A proline set among the hydrophobic side chains of a β-sheet marked the binding site on the target, a pyridoxamine 5'-phosphate oxidase N-terminal domain-containing protein. Nanobody variants were ranked against this site, each compared with the best design so far, the incumbent. All structures and effects on binding were computed, not measured.

Target sequence: MLEGKNFVYLATVNPDGTPQVTPTWVDTDGKFVLVNTAIGRVKHRNVKKNPNVALAITDQNNPYNLVVIRGKVVDQLTGRVADEHIDKMAKKYRGLDKYPNRSPGEQRVILKIEPTRVISR

Starting nanobody: EVQLVESGGGLVQPGRSLTLSCAASGFTSKTLLAGWYRQAPGKQRELVAAILLRRIFYADSVKGRFTISRDNAKNSIYLQMNSLRPEDTALYYCARFLEGYGRVRFVWGQGTQVTVSS

Computed backbone of the complex, before any changes:
Amino acid sequence: MLEGKNFVYLATVNPDGTPQVTPTWVDTDGKFVLVNTAIGRVKHRNVKKNPNVALAITDQNNPYNLVVIRGKVVDQLTGRVADEHIDKMAKKYRGLDKYPNRSPGEQRVILKIEPTRVISR
Amino acid sequence: EVQLVESGGGLVQPGRSLTLSCAASGFTSKTLLAGWYRQAPGKQRELVAAILLRRIFYADSVKGRFTISRDNAKNSIYLQMNSLRPEDTALYYCARFLEGYGRVRFVWGQGTQVTVSS
């Protein structure tokens, strides 16, 4: 988990139909759930072929409180907006001015996710 | 900080209607989800209805009978409950899941009791 309290896990579908689950930060613009990743990572390649995803979000104050959002990736944003977004998330989440874990030549991408179902207890 | 206060619960006969209200007060971050949960004695809590960003979702057991709505000017959500049945008897909780500063925080109200009985 990234920080231990308010982690989001993104599930995507591999080409063979098996699931992939990875931790991520979550944001929203009021219309979509936003997840920032890099072009070419498994989760990015997965959503290009199959846009169906799920997010699991745990309560930072009570780990028994959980919401699962099923959704579809309906848009992707690249370029400067994606780079600025991950730096903003790094500042807000870790207090860093820039996101530190970039590889040379890495291109960031924002996945815009439209919720289709919510499952919560 | 954010506080949620439910109202509108009570004792009603089967087939009748009730409207629940939930007012939010305090500083408000971006709302990911605003919704209603219920918990009957000895049962797990269940999601009844939710507004998730721009989408509305209902539990199958209440579809066609319950309607969730939102009034942003009053910072409130509502649950219109029609054709009430004894199995709708529960403590109804308002919830908001707030995204801010890279985190999602779950805020819950104290609950309002709905009892459907002859």

Residues were numbered sequentially along each chain, without an antibody numbering scheme.

## Step 1: Positions 101 and 106

The Tyr101→Pro/Phe106→Leu change was predicted to hurt binding. In CDR3, Phe106 had spanned target Ile57 to Asp59 and Asn65 to Val67, whereas leucine reached only Asn65. Binder position 101 merely grazed target Lys92 either way, so lost packing seemed the likelier cause.

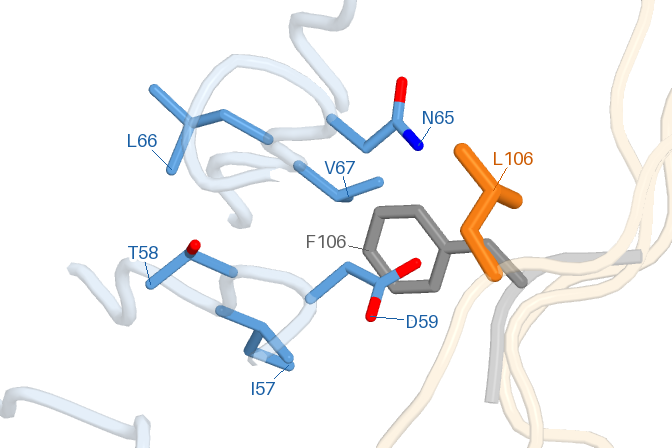
Phe106→Leu, with the old side chain gray, the new one orange, and target residues including Ile57, Asn65 and Val67 blue. Here and below, any dashes link polar atoms that lie close in one sampled model; the text follows the consensus of the predictions, so the two can differ.

## Step 2: Positions 104 and 106

For Val104→Ile/Phe106→Tyr, the prediction was essentially unchanged binding, and the incumbent stayed. Tyrosine gave up target Ile57 to Asp59 but hydrogen-bonded to the backbone of Leu66 and Val67, while isoleucine, also in CDR3, kept target Ile57 and added Asn6. Gains and losses apparently balanced.

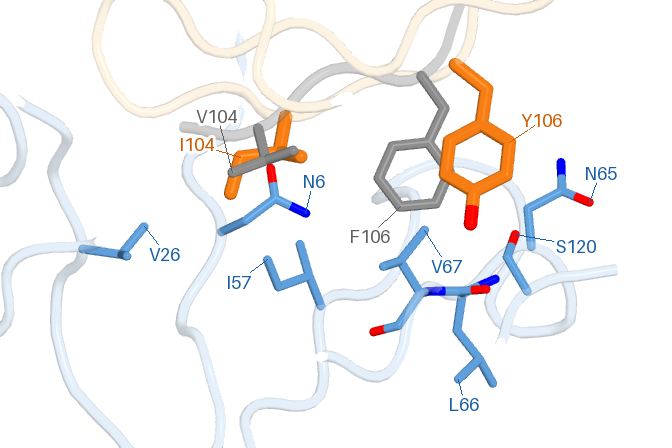
Val104→Ile/Phe106→Tyr beside target Asn6, Ile57, Leu66 and Val67.

## Step 3: Position 103

Arg103→Gly probably improved binding, as modelled, and was carried forward. The CDR3 arginine had rested against target Asn6 and Gln60, while glycine only brushed Asn6 and Tyr93. The contacts did not explain the gain, though glycine may have eased the loop's conformation.

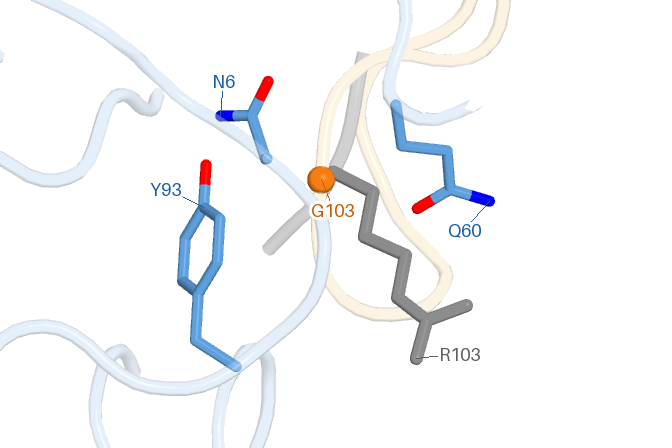
Arg103→Gly near target Asn6, Gln60 and Tyr93.

## Step 4: Positions 30 and 32

Modelling suggested that Lys30→Asn/Leu32→Glu greatly hindered recognition of the target. In CDR1, Lys30 had formed a salt bridge with target Asp27, and Leu32 had lain at the edge of target Val33, Ile57 and Ile69. The variant could not be placed reliably. Burying a carboxylate beside that hydrophobic patch may have been costly, but neither replacement was tested alone.

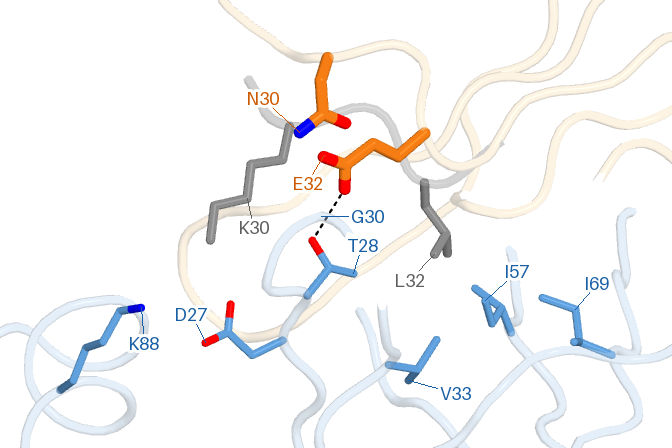
Lys30→Asn/Leu32→Glu with target Asp27, Val33, Ile57 and Ile69.

## Step 5: Positions 57 and 102

When Phe57→Met/Gly102→Glu was introduced into the incumbent, predicted binding was much weakened. The CDR2 phenylalanine had covered target Pro115 to Val118, and methionine lost the proline. The CDR3 glutamate gained a salt bridge with target Lys5, which apparently could not offset the loss of the ring, of glycine's flexibility, or of both.

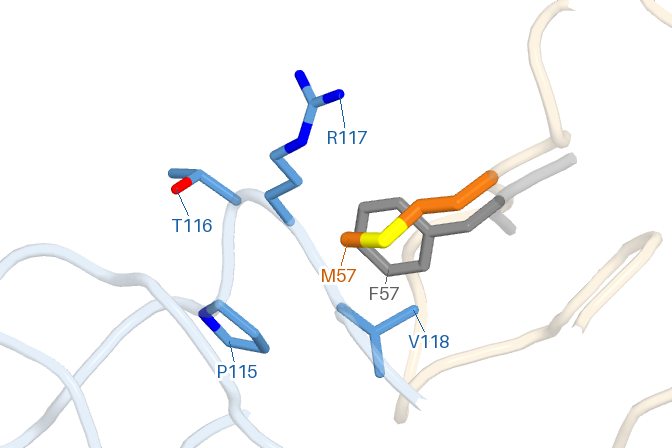
Phe57→Met against target Pro115 to Val118.

## Step 6: Positions 30 and 52

Within the binder, Lys30→Asn/Leu52→Val increased predicted affinity, and both replacements were kept. The CDR2 valine held target Pro115 and Val118 but ceded Ile69 to binder Leu32. Asparagine made no lasting contact, giving up the salt bridge with target Asp27 but also a possible repulsion from Lys88. Either replacement might have supplied the gain, and the tolerance of asparagine pointed to glutamate as the problem in step 4.

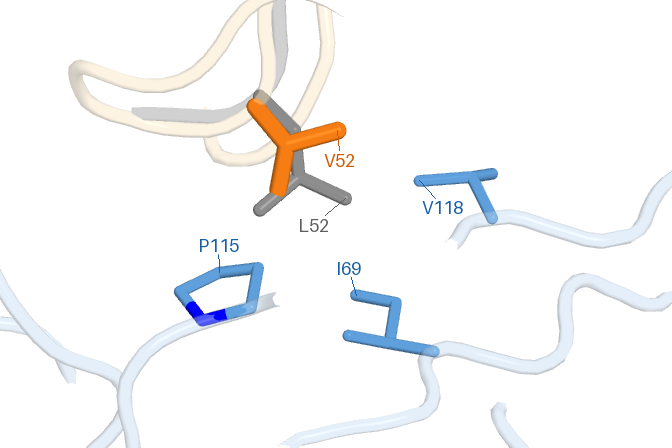
Leu52→Val beside target Ile69, Pro115 and Val118.

## Step 7: Positions 57 and 102

The Phe57→Asp/Gly102→Trp change was computed to hurt binding severely. Of the ring's packing partners, aspartate retained only target Arg117, adding a hydrogen bond to the Val118 backbone. Tryptophan lost glycine's backbone hydrogen bond with target Lys92. As in step 5, removing an aromatic face from the proline was a plausible but unisolated cause.

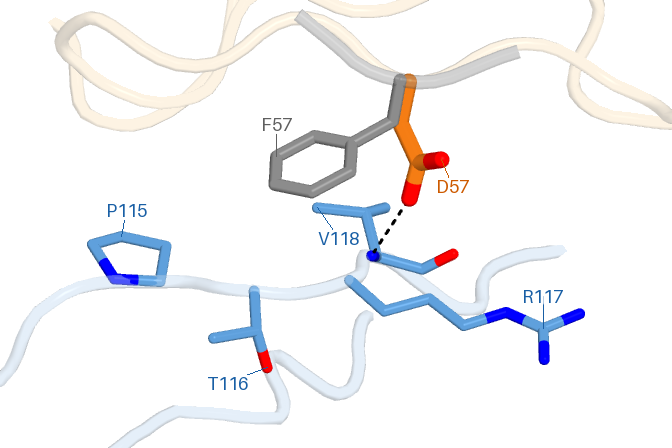
Phe57→Asp against target Pro115 to Val118.

## Step 8: Positions 53 and 106

For Leu53→Val/Phe106→His, the prediction was reduced binding. The shorter CDR2 side chain kept target Gly30 to Phe32 but no longer reached Thr28 or Val33. Histidine, smaller and more polar than phenylalanine, lay against target Asp59 alone. Thinner packing at either position could have been responsible.

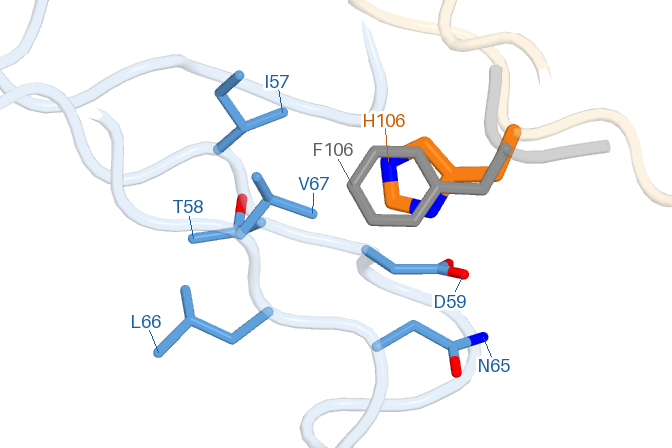
Phe106→His near target Ile57, Asp59, Asn65 and Val67.

## Step 9: Positions 103 and 104

Gly103→Arg/Val104→Ile probably impaired binding, by the computed ranking. Arginine engaged target Phe7 and Tyr93, which glycine had scarcely met, and isoleucine reached Asn6 and Val26, but the valine's backbone hydrogen bonds to target Gln60 disappeared. Read with step 3, this suggested that glycine suited the loop better than arginine, despite touching less.

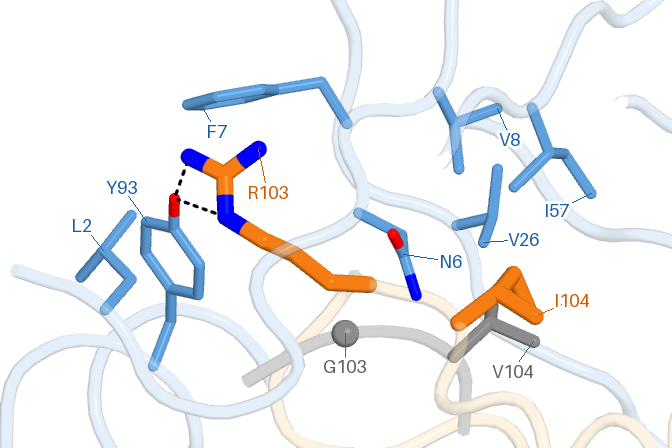
Gly103→Arg/Val104→Ile among target Asn6, Phe7, Val26, Ile57 and Tyr93.

## Step 10: Position 52

Modelling suggested that Val52→Ser strongly hindered recognition. Valine had sat against target Pro115 and Val118, whereas the serine variant yielded no dependable binding geometry. A small hydroxyl side chain was presumably a poor partner for this nonpolar surface.

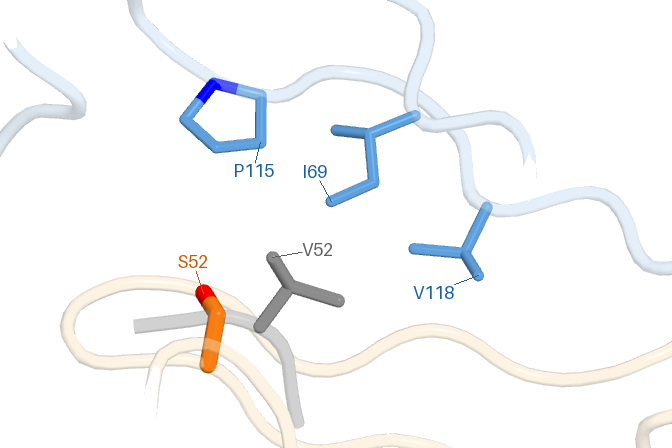
Val52→Ser with target Ile69, Pro115 and Val118.

## Step 11: Position 97

When Phe97→Ile was introduced, predicted binding improved, giving a new incumbent. At the base of CDR3, phenylalanine had contacted target Val67, and isoleucine added Ile57. Binder Val104 also reached target Val8, and framework Trp108 hydrogen-bonded to target Asp59. The branched side chain may have seated the loop better on this aliphatic surface, although some contacts with target Gln60 and Leu66 lapsed.

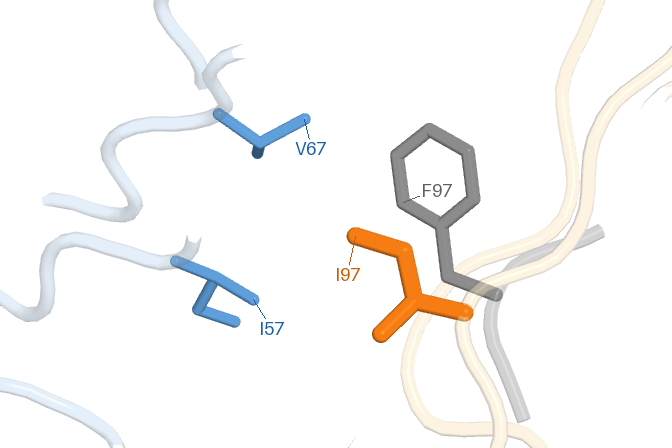
Phe97→Ile beside target Ile57 and Val67.

## Step 12: Positions 53 and 101

Leu53→Ile/Tyr101→Val did not appreciably alter the binder's predicted affinity and was not kept. Isoleucine preserved leucine's contacts except target Pro115, including Thr28 and Val33, which valine had missed in step 8. Binder position 101 still only skimmed target Lys92.

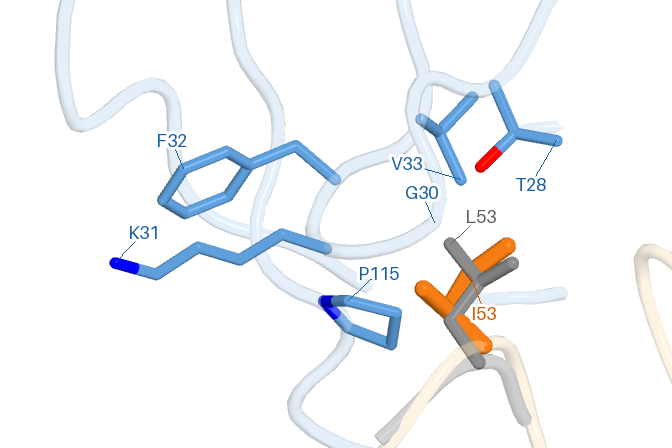
Leu53→Ile with target Thr28, Gly30 to Val33, and Pro115.

## Step 13: Positions 99 and 102

The Glu99→Tyr/Gly102→Arg change was predicted to help binding and was carried forward. The CDR3 glutamate had paired with target Lys92 but lay near the like-charged Asp27. Tyrosine hydrogen-bonded to target Asp27 and Thr28 and extended the packing to Val26, Lys92 and Tyr93. Arginine made little contact, and the backbone bond to target Lys92 passed to binder Tyr101. Tyrosine therefore seemed the likelier contributor, though it was not tested alone.

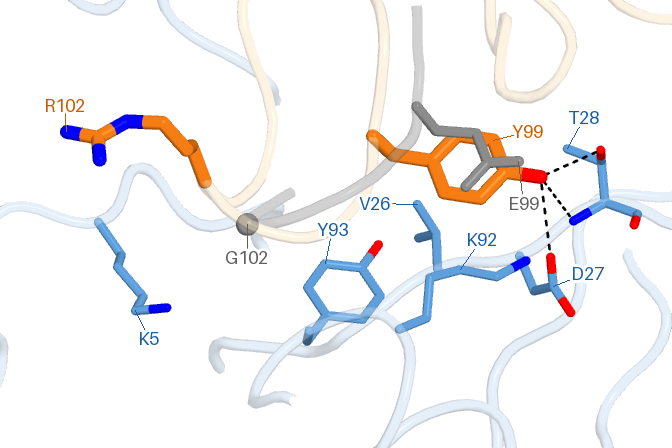
Glu99→Tyr/Gly102→Arg near target Lys5, Asp27, Thr28, Lys92 and Tyr93.

## Step 14: Positions 53 and 106

For Leu53→Phe/Phe106→Gly, the prediction was sharply reduced binding. The new CDR2 ring kept most of leucine's contacts, losing target Gly30. Glycine, however, gave up all the packing of binder position 106 against target Ile57 to Asp59 and Val67, which was probably the greater cost.

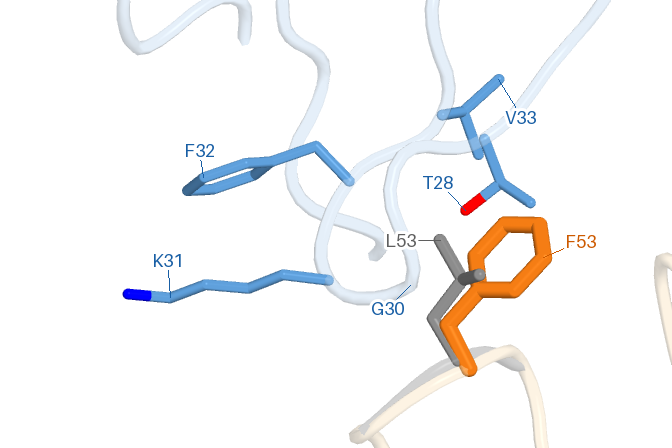
Leu53→Phe with target Thr28 and Gly30 to Val33.

## Step 15: Positions 99 and 101

Tyr99→Ala/Tyr101→Pro probably impaired binding, as modelled. Alanine lost the ring's broad packing and its hydrogen bonds to target Asp27 and Thr28. With proline, which lacks an amide hydrogen, the backbone bonds to target Lys5 and Lys92 also vanished. Either loss could have mattered.

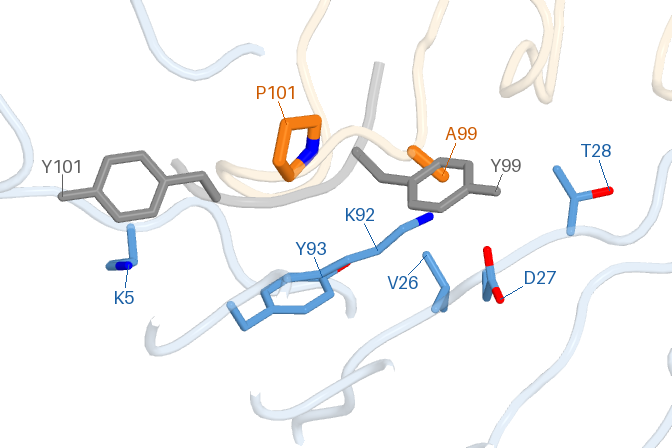
Tyr99→Ala/Tyr101→Pro near target Lys5, Asp27, Thr28 and Lys92.

## Step 16: Position 30

Modelling suggested that Asn30→Asp did not noticeably affect recognition, and the incumbent stayed. Aspartate turned a glancing contact with target Lys92 into a salt bridge, whose benefit may have been cancelled by the cost of desolvating the charges.

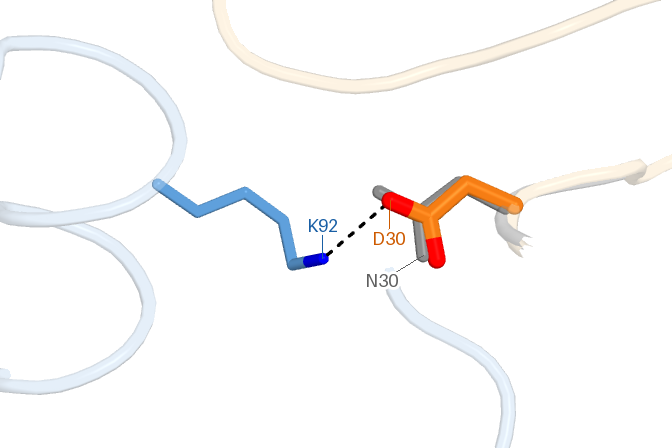
Asn30→Asp beside target Lys92.

## What the predictions favored

The best design came from step 13 and carried Lys30→Asn/Leu52→Val/Phe97→Ile/Glu99→Tyr/Gly102→Arg/Arg103→Gly. It ranked far above the start, with a confidently predicted interface.

Final nanobody: EVQLVESGGGLVQPGRSLTLSCAASGFTSNTLLAGWYRQAPGKQRELVAAIVLRRIFYADSVKGRFTISRDNAKNSIYLQMNSLRPEDTALYYCARILYGYRGVRFVWGQGTQVTVSS

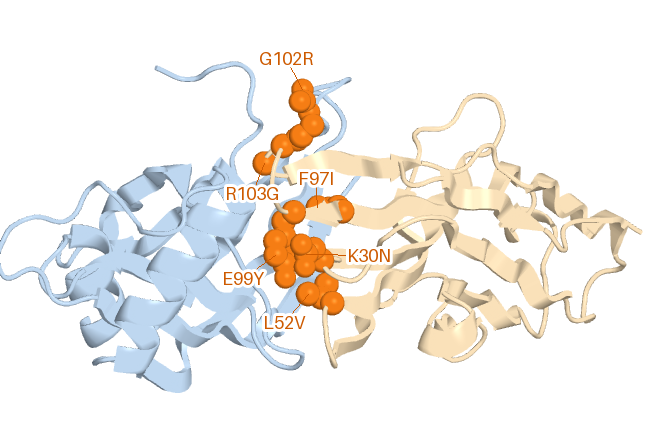
The final complex, with the target pale blue, the binder pale orange, and side chains differing from the start as orange spheres.

The predictions favored a largely hydrophobic binder surface built around aromatic residues: Phe57 over target Pro115 to Val118, phenylalanine or perhaps tyrosine at 106 near target Val67, and Tyr99 beside target Asp27 and Thr28. These preferences were inferred from paired replacements. Between the rings, aliphatic binder residues fared best, namely leucine at 32, valine at 52, leucine or isoleucine at 53, and isoleucine at 97, while glycine outranked arginine at 103. The binder's Tyr37, Arg45 and Arg55 supplied polar contacts to target Ser120, Asn65 and Glu114, respectively, but were never varied.

The predictions disfavored serine at binder position 52, along with variants carrying an acid at 32, a nonaromatic residue at 57, a smaller side chain at 106, or proline at 101. Preserving nonpolar packing appeared to count for more than adding salt bridges.